# A three-helix minibinder on the Leu47 ridge of Cmr5

The target is Cmr5 from Bacteroidaceae, a protein of the type III-B CRISPR system. The binder is a 65-residue minibinder built from three helices.

Target sequence: MKIKNEYIQKAVEALTQSAIVVNEGYNSVFKGYISGLGASIIQAGLLPSVILYENSPSSRDDKGKVIDAIVYMLVHQFQYTGLKDTSLSNYIISEHLNGNEYKLLLDINEALVAIKLALRMFNSQED

Starting binder sequence: MSKEIKELLEKELKKAYDKAVKRLEENGDDSEEDLEEAYNEFLETGSLKALIDLVEEIVDIFRSS

Backbone model:
């Protein structure tokens, strides 16, 4: 598997812009949340999993931040500019109705891999 | 939740539900009633809370391995 250097650099931006990474560190829960989203997509499906993460109660909105990082990658690396005007869940529904959901699924998985790898460049912290 | 969105979710979740039931049977776990109740609550209500609860139940079943 070959990951382009530009994907890793963009994922670093995504982690920072979503506030997952702050001061070169991240709360250790995010490692689990990122891998957990990947597993949930396989086990429960793409749309159910994105809805879960968008709507999970949290005082810090940690699962929502994972969605924000993926959206950043989709917009700025994968050129899904229409995503800026809607939620990821609504965008998935629209792409499904237009017959394009499979490519979006592949790109979301690529974004998750890039985000996972980029996290390795930062310090895991217990809060 | 719109009818179209609910129908889309039902298709994905039926597949996930069937896999989760099979996983419970393979593990000899008899908590299938809890999963079935969560699934039926989603089918009956279509509520966001029921969806979240069901997805979490499914994921928990696979995490135990």
């Amino acid at each position: 598997m070959k990951i382009k250097n530009e994907y890793i650099q963009k994922a670093v931006e995504a982690l920072t812009q979503s506030a997952i990474v702050v001061n070169e560190g991240y709360n250790s829960v995010f490692k689990g949340y990122i891998s957990g989203l990947g597993a949930s997509i396989i086990q429960a499906g793409l749309l159910p999993s994105v809805i879960l993460y968008e709507n999970s109660p949290s005082s810090r909105d940690d699962k929502g931040k994972v969605i924000d990082a993926i959206v950043y990658m989709l917009v700025h690396q994968f050129q899904y500019t229409g995503l800026k005007d809607t939620s990821l869940s609504n965008y998935i529904i629209s792409e499904h109705l237009n017959g394009n959901e499979y490519k979006l699924l592949l790109d979301i998985n690529e974004a998750l891999v890039a985000i996972k790898l980029a996290l390795r460049m930062f310090n895991s912290q217990e809060d | 939740m719109s009818k179209e969105i609910k129908e889309l979710l039902e298709k994905e979740l039926k597949k996930a539900y069937d896999k989760a039931v099979k996983r419970l049977e393979e593990n000899g776990d008899d908590s299938e009633e809890d999963l079935e109740e969560a699934y039926n609550e989603f089918l009956e209500t279509g509520s966001l809370k029921a969806l979240i609860d069901l997805v979490e139940e499914i994921v928990d079943i696979f995490r135990s391995s």

Every effect described here rests on how a structure prediction model judged the interface; structures and outcomes alike were computed, and nothing was measured. Each design was made by editing the best design so far, and its edits were kept only if it was predicted to bind better.

## The site, and position 12 facing it

The target offers a largely greasy surface. One stretch runs from Ser40 to Asn55, with Leu47, Pro48, Ile51 and Leu52 at its heart. Beside it lies a second stretch, from Ser89 to Glu101, which adds Ile93, His96 and a negative charge at Glu101. The binder's first and third helices cover this surface. Helix 1 brings Ile5, Leu8, Leu9, Glu12, Leu13 and Ala16. Helix 3 brings a row from Leu48 to Phe62.

The first design carried E12K and L48M. In the starting model, the binder's Glu12 side chain hydrogen-bonded to the backbone of target Leu47 and rested against Pro48, but its negative charge sat near that of Glu101. Binder Leu48, on helix 3, touched target Asn55. Together, the edits were predicted to diminish binding greatly. The model no longer placed the binder with confidence, so there were no contacts to explain the drop. A positive charge near Glu101 looks sensible on paper, but it did not rescue this pair.

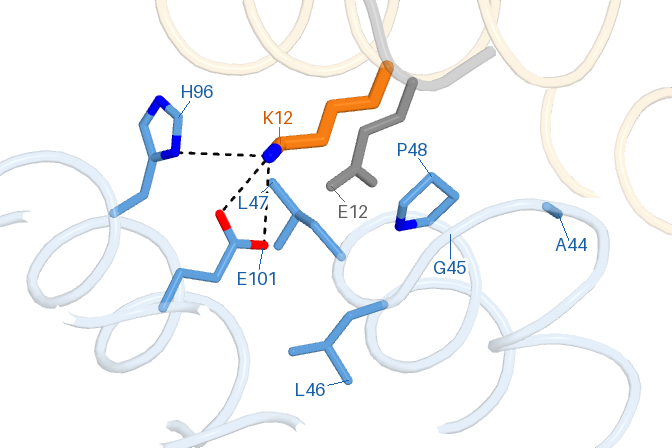
Close-up of E12K near target residues Leu47, Pro48 and Glu101, with the old side chain in gray, the new one in orange and the target's residues in blue. In every panel, a dashed line is a polar contact in that particular model; the text goes by what most predictions agree on, which may be fewer bonds.

## Where helices 1 and 3 meet the ridge

The next design paired L9V with L48T. Binder Leu9 lay on helix 1 against target Leu47, Pro48 and Ile51, while Leu48 again faced Asn55. The modelled interaction became plainly weaker. Val9 kept Leu47 and Pro48 but lost Ile51, and Thr48 still met Asn55. A shorter side chain at position 9 covers less greasy surface, which may be part of the reason, though the two edits were not separated.

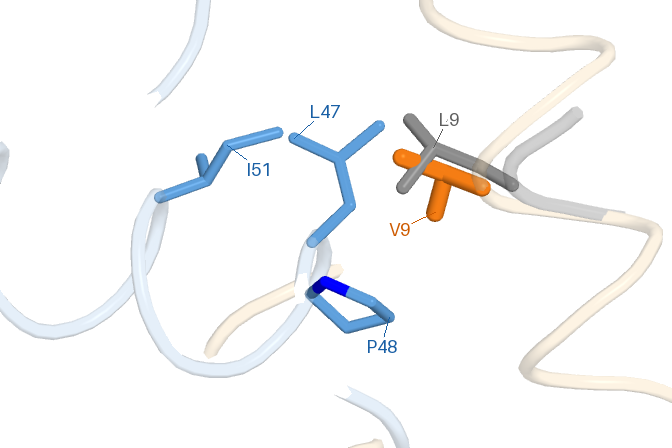
Close-up of L9V beside target residues Leu47, Pro48 and Ile51.

L9W and L51W then put a large aromatic ring on each helix. Leu9 had the contacts just described, and Leu51, on helix 3, leaned on target Ile51. This pair was expected to hurt badly, and the model lost its confidence in the pose. Two bulky rings may simply have been too large for the space between the binder and this surface.

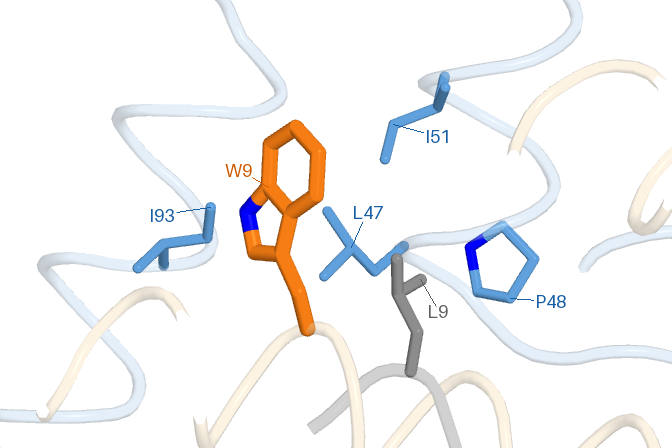
Close-up of L9W beside target residues Leu47, Pro48, Ile51 and Ile93.

Another design combined L9N, E12L and L48Q. It replaced two greasy leucines with polar side chains, and the hydrogen-bonding Glu12 with a greasy one. Predicted affinity decreased sharply, again without a dependable pose. One plausible reading is a mismatch of polarity: Leu12 could not hydrogen-bond through its side chain, and Asn9 faced a greasy patch.

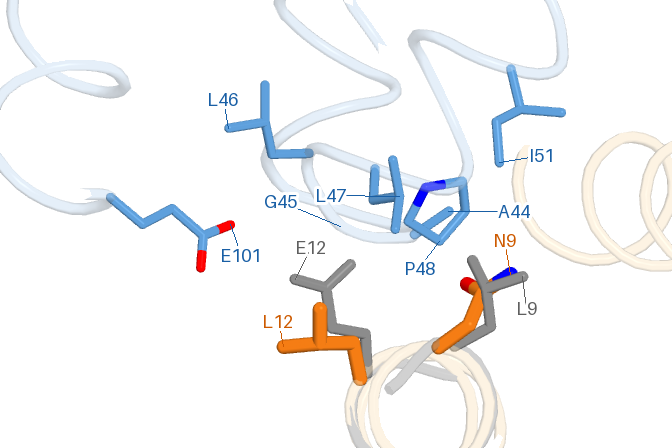
Close-up of L9N and E12L, laid onto the earlier design's pose, near target residues Leu47, Pro48, Ile51 and Glu101.

## Along helix 1, from position 16 to position 5

Attention stayed on position 12 with E12Q, joined by A16G one helical turn further on, where Ala16 touched target Ala44. This design was predicted to boost binding, and it became the best design so far. The Gln12 side chain hydrogen-bonded to the backbone of Leu46 and Leu47 and to Glu101, while also resting on Gly45 and Pro48. Gly16 was left with only a faint contact to Gln43, and binder Ile58 gained one to the same residue. Gln is neutral, so it likely relieved the repulsion from Glu101 while keeping the hydrogen bonds. What A16G contributed is unknown.

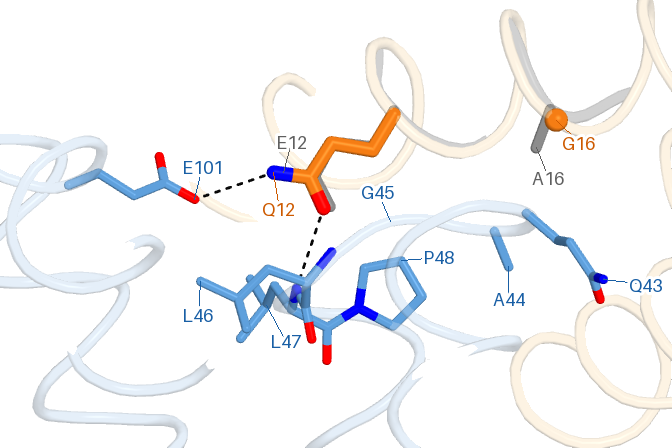
Close-up of E12Q and A16G near target residues Ala44, Leu46, Leu47, Pro48 and Glu101.

I5M was tried alone. Binder Ile5, near the start of helix 1, touched only target Ile93. The modelled interaction got stronger, and Met5 was carried forward. It reached both Ile51 and Ile93, probably because Met is longer and more flexible than Ile. Nearby, binder Glu4 came up against Leu97 and Leu51 against Pro48, while Gln12 gave up its contact with Gly45.

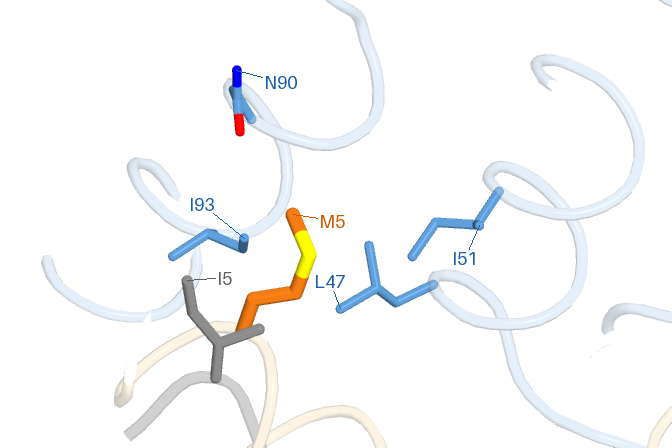
Close-up of I5M beside target residues Leu47, Ile51, Asn90 and Ile93.

M5R and L8F followed on the same face. Met5 spanned Ile51 and Ile93; Leu8, one turn along, touched Leu47 and His96. The pair was expected to hurt a great deal. Arg5 kept Ile93 but lost Ile51, while Phe8 touched more of the target than Leu8 had, adding Ile92 and Glu101. More contact therefore did not mean better predicted binding. A charged side chain among isoleucines is a likely cost, but Phe8 could share the blame.

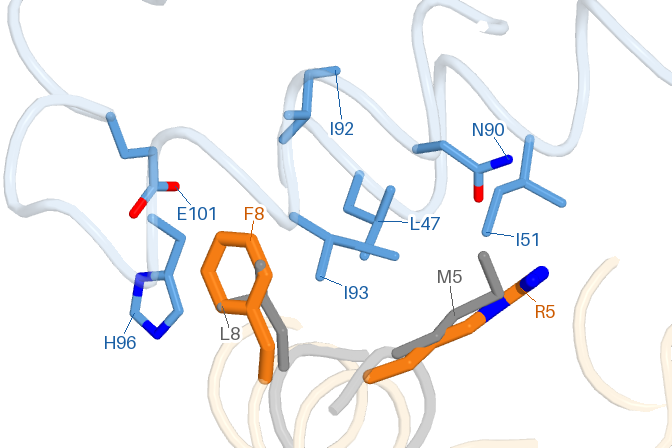
Close-up of M5R and L8F near target residues Ile51, Ile93, His96 and Glu101.

## Positions 12 and 62, and the residues away from the target

K6E, Q12Y and F62L were made together. Lys6 had no steady contact with the target, Gln12 held its hydrogen bonds to Leu46, Leu47 and Glu101, and Phe62, near the end of helix 3, lay on target Gln43. Predicted affinity fell steeply, and no reliable pose remained to show why. Tyr12 is bulkier than Gln and could not be assumed to replace all of its hydrogen bonds.

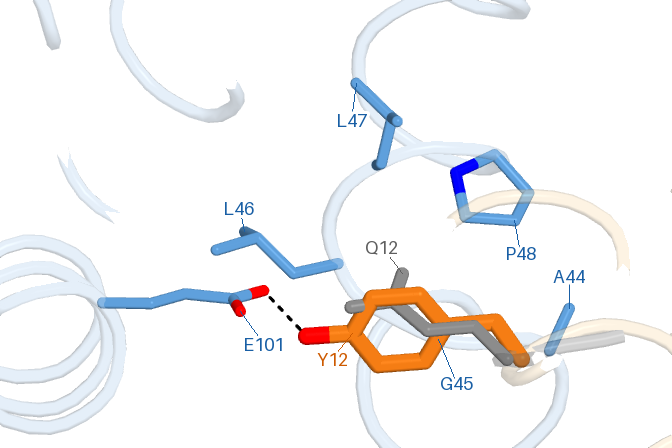
Close-up of Q12Y near target residues Gly45, Leu46, Leu47, Pro48 and Glu101.

L24A trimmed a residue at the far end of helix 1 that touched nothing on the target. The modelled interaction hardly moved, and the edit was not kept. Ala24 made no target contact either, which fits the flat result.

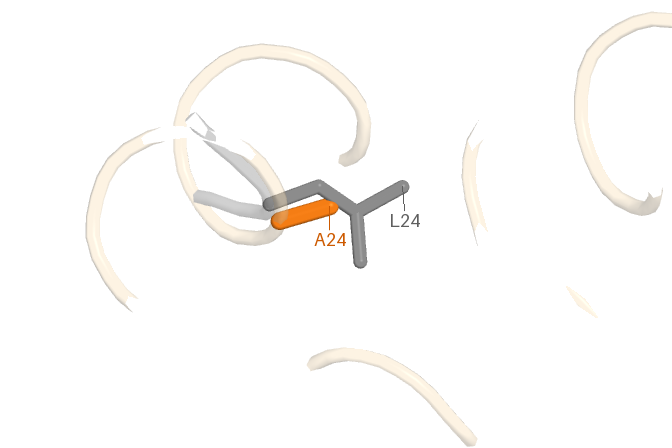
Close-up of L24A, with no target residue close enough to be drawn.

S31L changed a loop residue that was equally remote from the target. Predicted binding was essentially unchanged, so Ser31 stayed. Leu31 did not reach the target, although Gln12 regained its touch on Gly45.

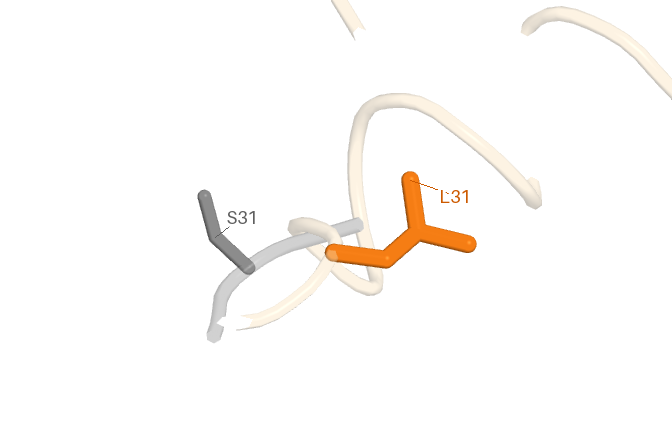
Close-up of S31L, with no target residue close enough to be drawn.

## Back to the ridge: positions 8, 9, 12 and 48

L9Q, L48Q and I58L came as a trio. Leu9 covered Leu47, Pro48 and Ile51, Leu48 met Asn55, and Ile58 touched Gln43 and Ala44. The design was predicted to bind far more weakly, with no trustworthy pose. Placing a polar Gln9 against greasy residues is a reasonable suspect, but the trio cannot be untangled.

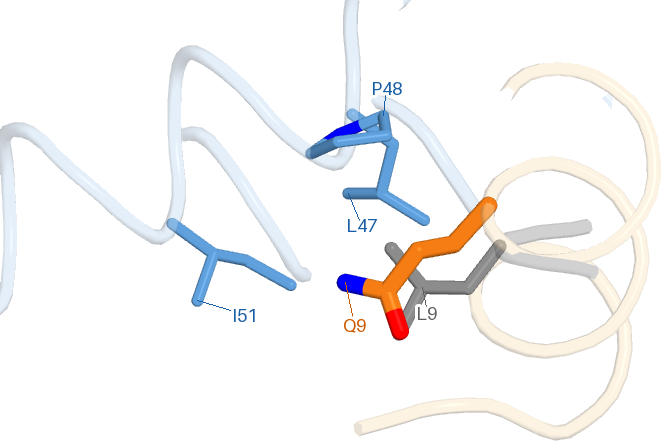
Close-up of L9Q, laid onto the earlier design's pose, beside target residues Leu47, Pro48 and Ile51.

L8Y, Q12N and F62L were next. Leu8 touched Leu47 and His96, Gln12 had its hydrogen-bond network, and Phe62 sat on Gln43. This was expected to hurt severely. Tyr8 gained a hydrogen bond to Glu101, but Asn12 kept only the one to the backbone of Leu46, and Leu62 still met Gln43. Elsewhere, binder Lys19 lost its hydrogen bond to the backbone of Ile42. Asn is shorter than Gln, which probably explains the thinner network at position 12.

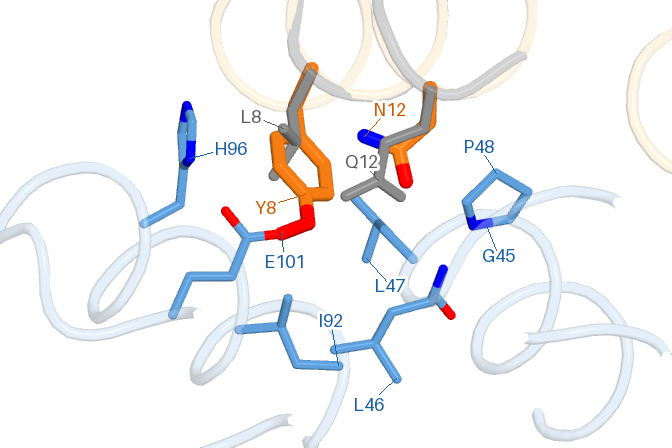
Close-up of L8Y and Q12N near target residues Leu46, Leu47, Pro48, His96 and Glu101.

L9A, S31L and L48I were then combined. Leu9 still spanned Leu47, Pro48 and Ile51, Ser31 touched nothing, and Leu48 faced Asn55. Predicted affinity increased, and all three edits were kept. Ala9 made only slight contact with Leu47 and Pro48, and Ile48 held on to Asn55. Met5 now also touched Leu47, Ser89 and Asn90, perhaps because the smaller Ala9 left it more room. S31L had done little alone, so the gain more likely came from positions 9 and 48, but their shares are unknown.

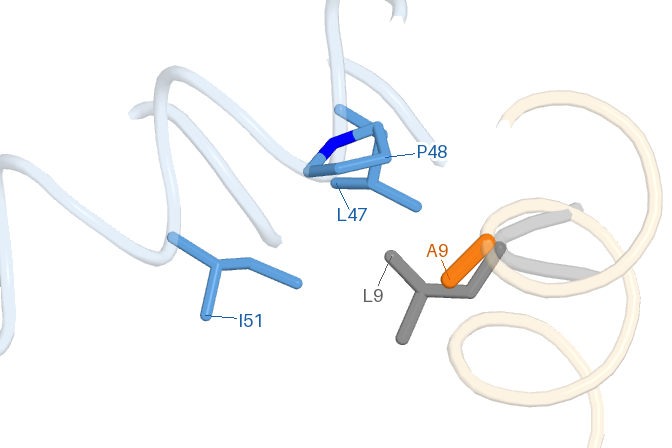
Close-up of L9A beside target residues Leu47, Pro48 and Ile51.

## Helix 3 along the target

L51V and V59Q altered two helix 3 positions. Leu51 lay on Pro48 and Ile51, and Val59 on Ser40. The prediction was roughly level with the best design so far, which stood. Val51 and Gln59 kept the same target partners, in keeping with so small a change.

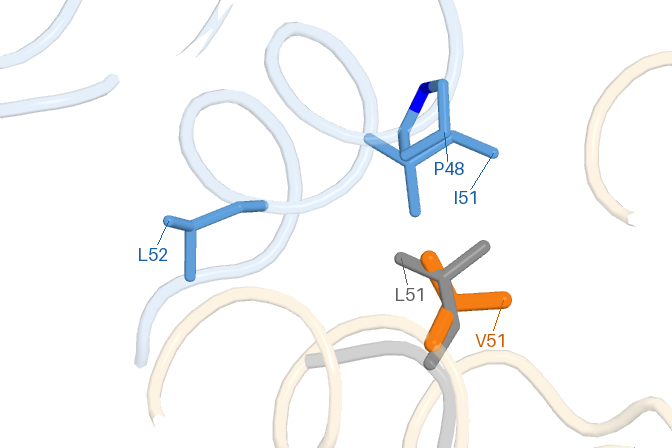
Close-up of L51V beside target residues Pro48, Ile51 and Leu52.

L8K, V55A and E56N spanned both helices. Leu8 now touched Leu47, Ile93 and His96, Val55 covered Ala44, Pro48 and Leu52, and Glu56 grazed Leu52. The combination was predicted to diminish binding greatly. The binder shifted on the target, Lys8 kept only Ile93, and Met5 lost Leu47, Ile51 and Ser89. A charged Lys suits this greasy patch poorly, which may have contributed.

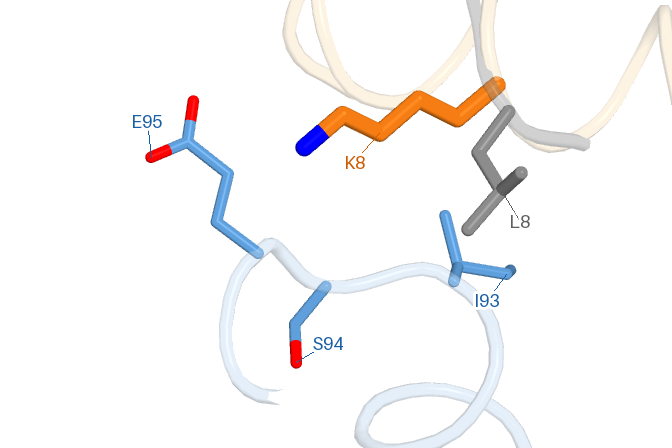
Close-up of L8K, with the old binder laid onto the new pose, near target residues Ile93, Ser94 and Glu95.

V59Q returned, this time with F62Y. Val59 touched Ser40 and Phe62 touched Gln43. The modelled interaction stayed about as strong as before, and neither edit was adopted. Gln59 hydrogen-bonded to Ser40, and Tyr62 remained on Gln43. The added hydrogen bond brought no visible gain.

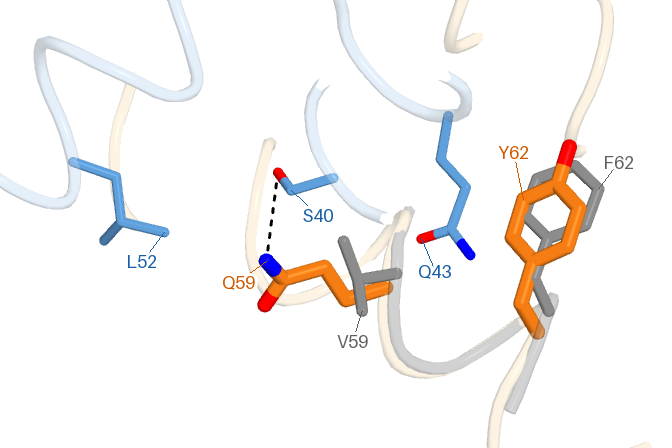
Close-up of V59Q and F62Y near target residues Ser40, Gln43 and Leu52.

## The start of helix 1

E4V and L8H changed neighbors on the helix 1 face. Glu4 had weak contact with Ile93 and Leu97, and Leu8 touched Leu47, Ile93 and His96. Predicted affinity was nearly unchanged, so both original residues stayed. Val4 met the same two residues more firmly, and His8 kept all its partners while adding a hydrogen bond to Glu101. Retaining those contacts may be why this polar residue was tolerated.

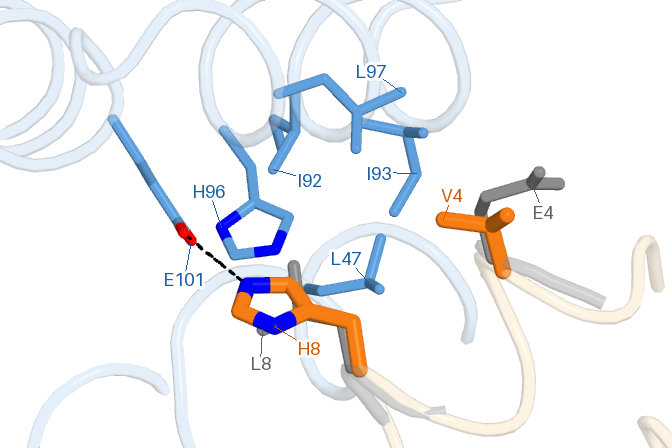
Close-up of E4V and L8H near target residues Leu47, Ile93, His96, Leu97 and Glu101.

The best design overall was therefore the one that introduced L9A, S31L and L48I on top of E12Q, A16G and I5M. Its predicted binding was far stronger than that of the start.

Final binder sequence: MSKEMKELAEKQLKKGYDKAVKRLEENGDDLEEDLEEAYNEFLETGSIKALIDLVEEIVDIFRSS

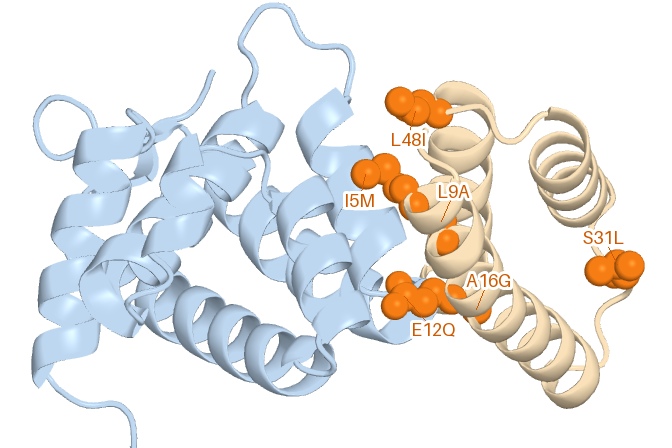
The whole final complex, with the target in pale blue, the binder in pale orange, and the side chains that differ from the start as orange spheres.

## What this target wants from a binder

The predictions favor a greasy helix 1 face with one well-placed polar residue. At position 12, that residue is Gln, which hydrogen-bonds to the backbone of Leu46 and Leu47 and to Glu101. Lys, Leu, Tyr and Asn there all appeared in much weaker designs, though always alongside other edits.

Position 5 wants a long, flexible, greasy side chain: Met beat Ile in a direct comparison, and Arg appeared only in a poor pairing. Position 8 suits Leu against Leu47, Ile93 and His96. His was tolerated alongside E4V, while Phe, Tyr and Lys came in designs that fell far behind. At position 9, small Ala belonged to an improved design; Val, Trp, Asn and Gln did not, but none was tested alone.

On helix 3, greasy residues at 48, 51, 52 and 55 line up along Asn55, Ile51, Leu52 and Pro48. Val could stand in for Leu51, while Trp there came with a large loss. Position 59 accepted Val or Gln near Ser40, and position 62 accepted Phe or Tyr on Gln43; Leu62 appeared only in much weaker combinations. Positions 24 and 31 lie away from the target, and changing either alone made little difference.

What to avoid, on this evidence, is charge at positions 5 and 8, polar or very bulky side chains at position 9, and the assumption that an extra contact or hydrogen bond must improve predicted binding.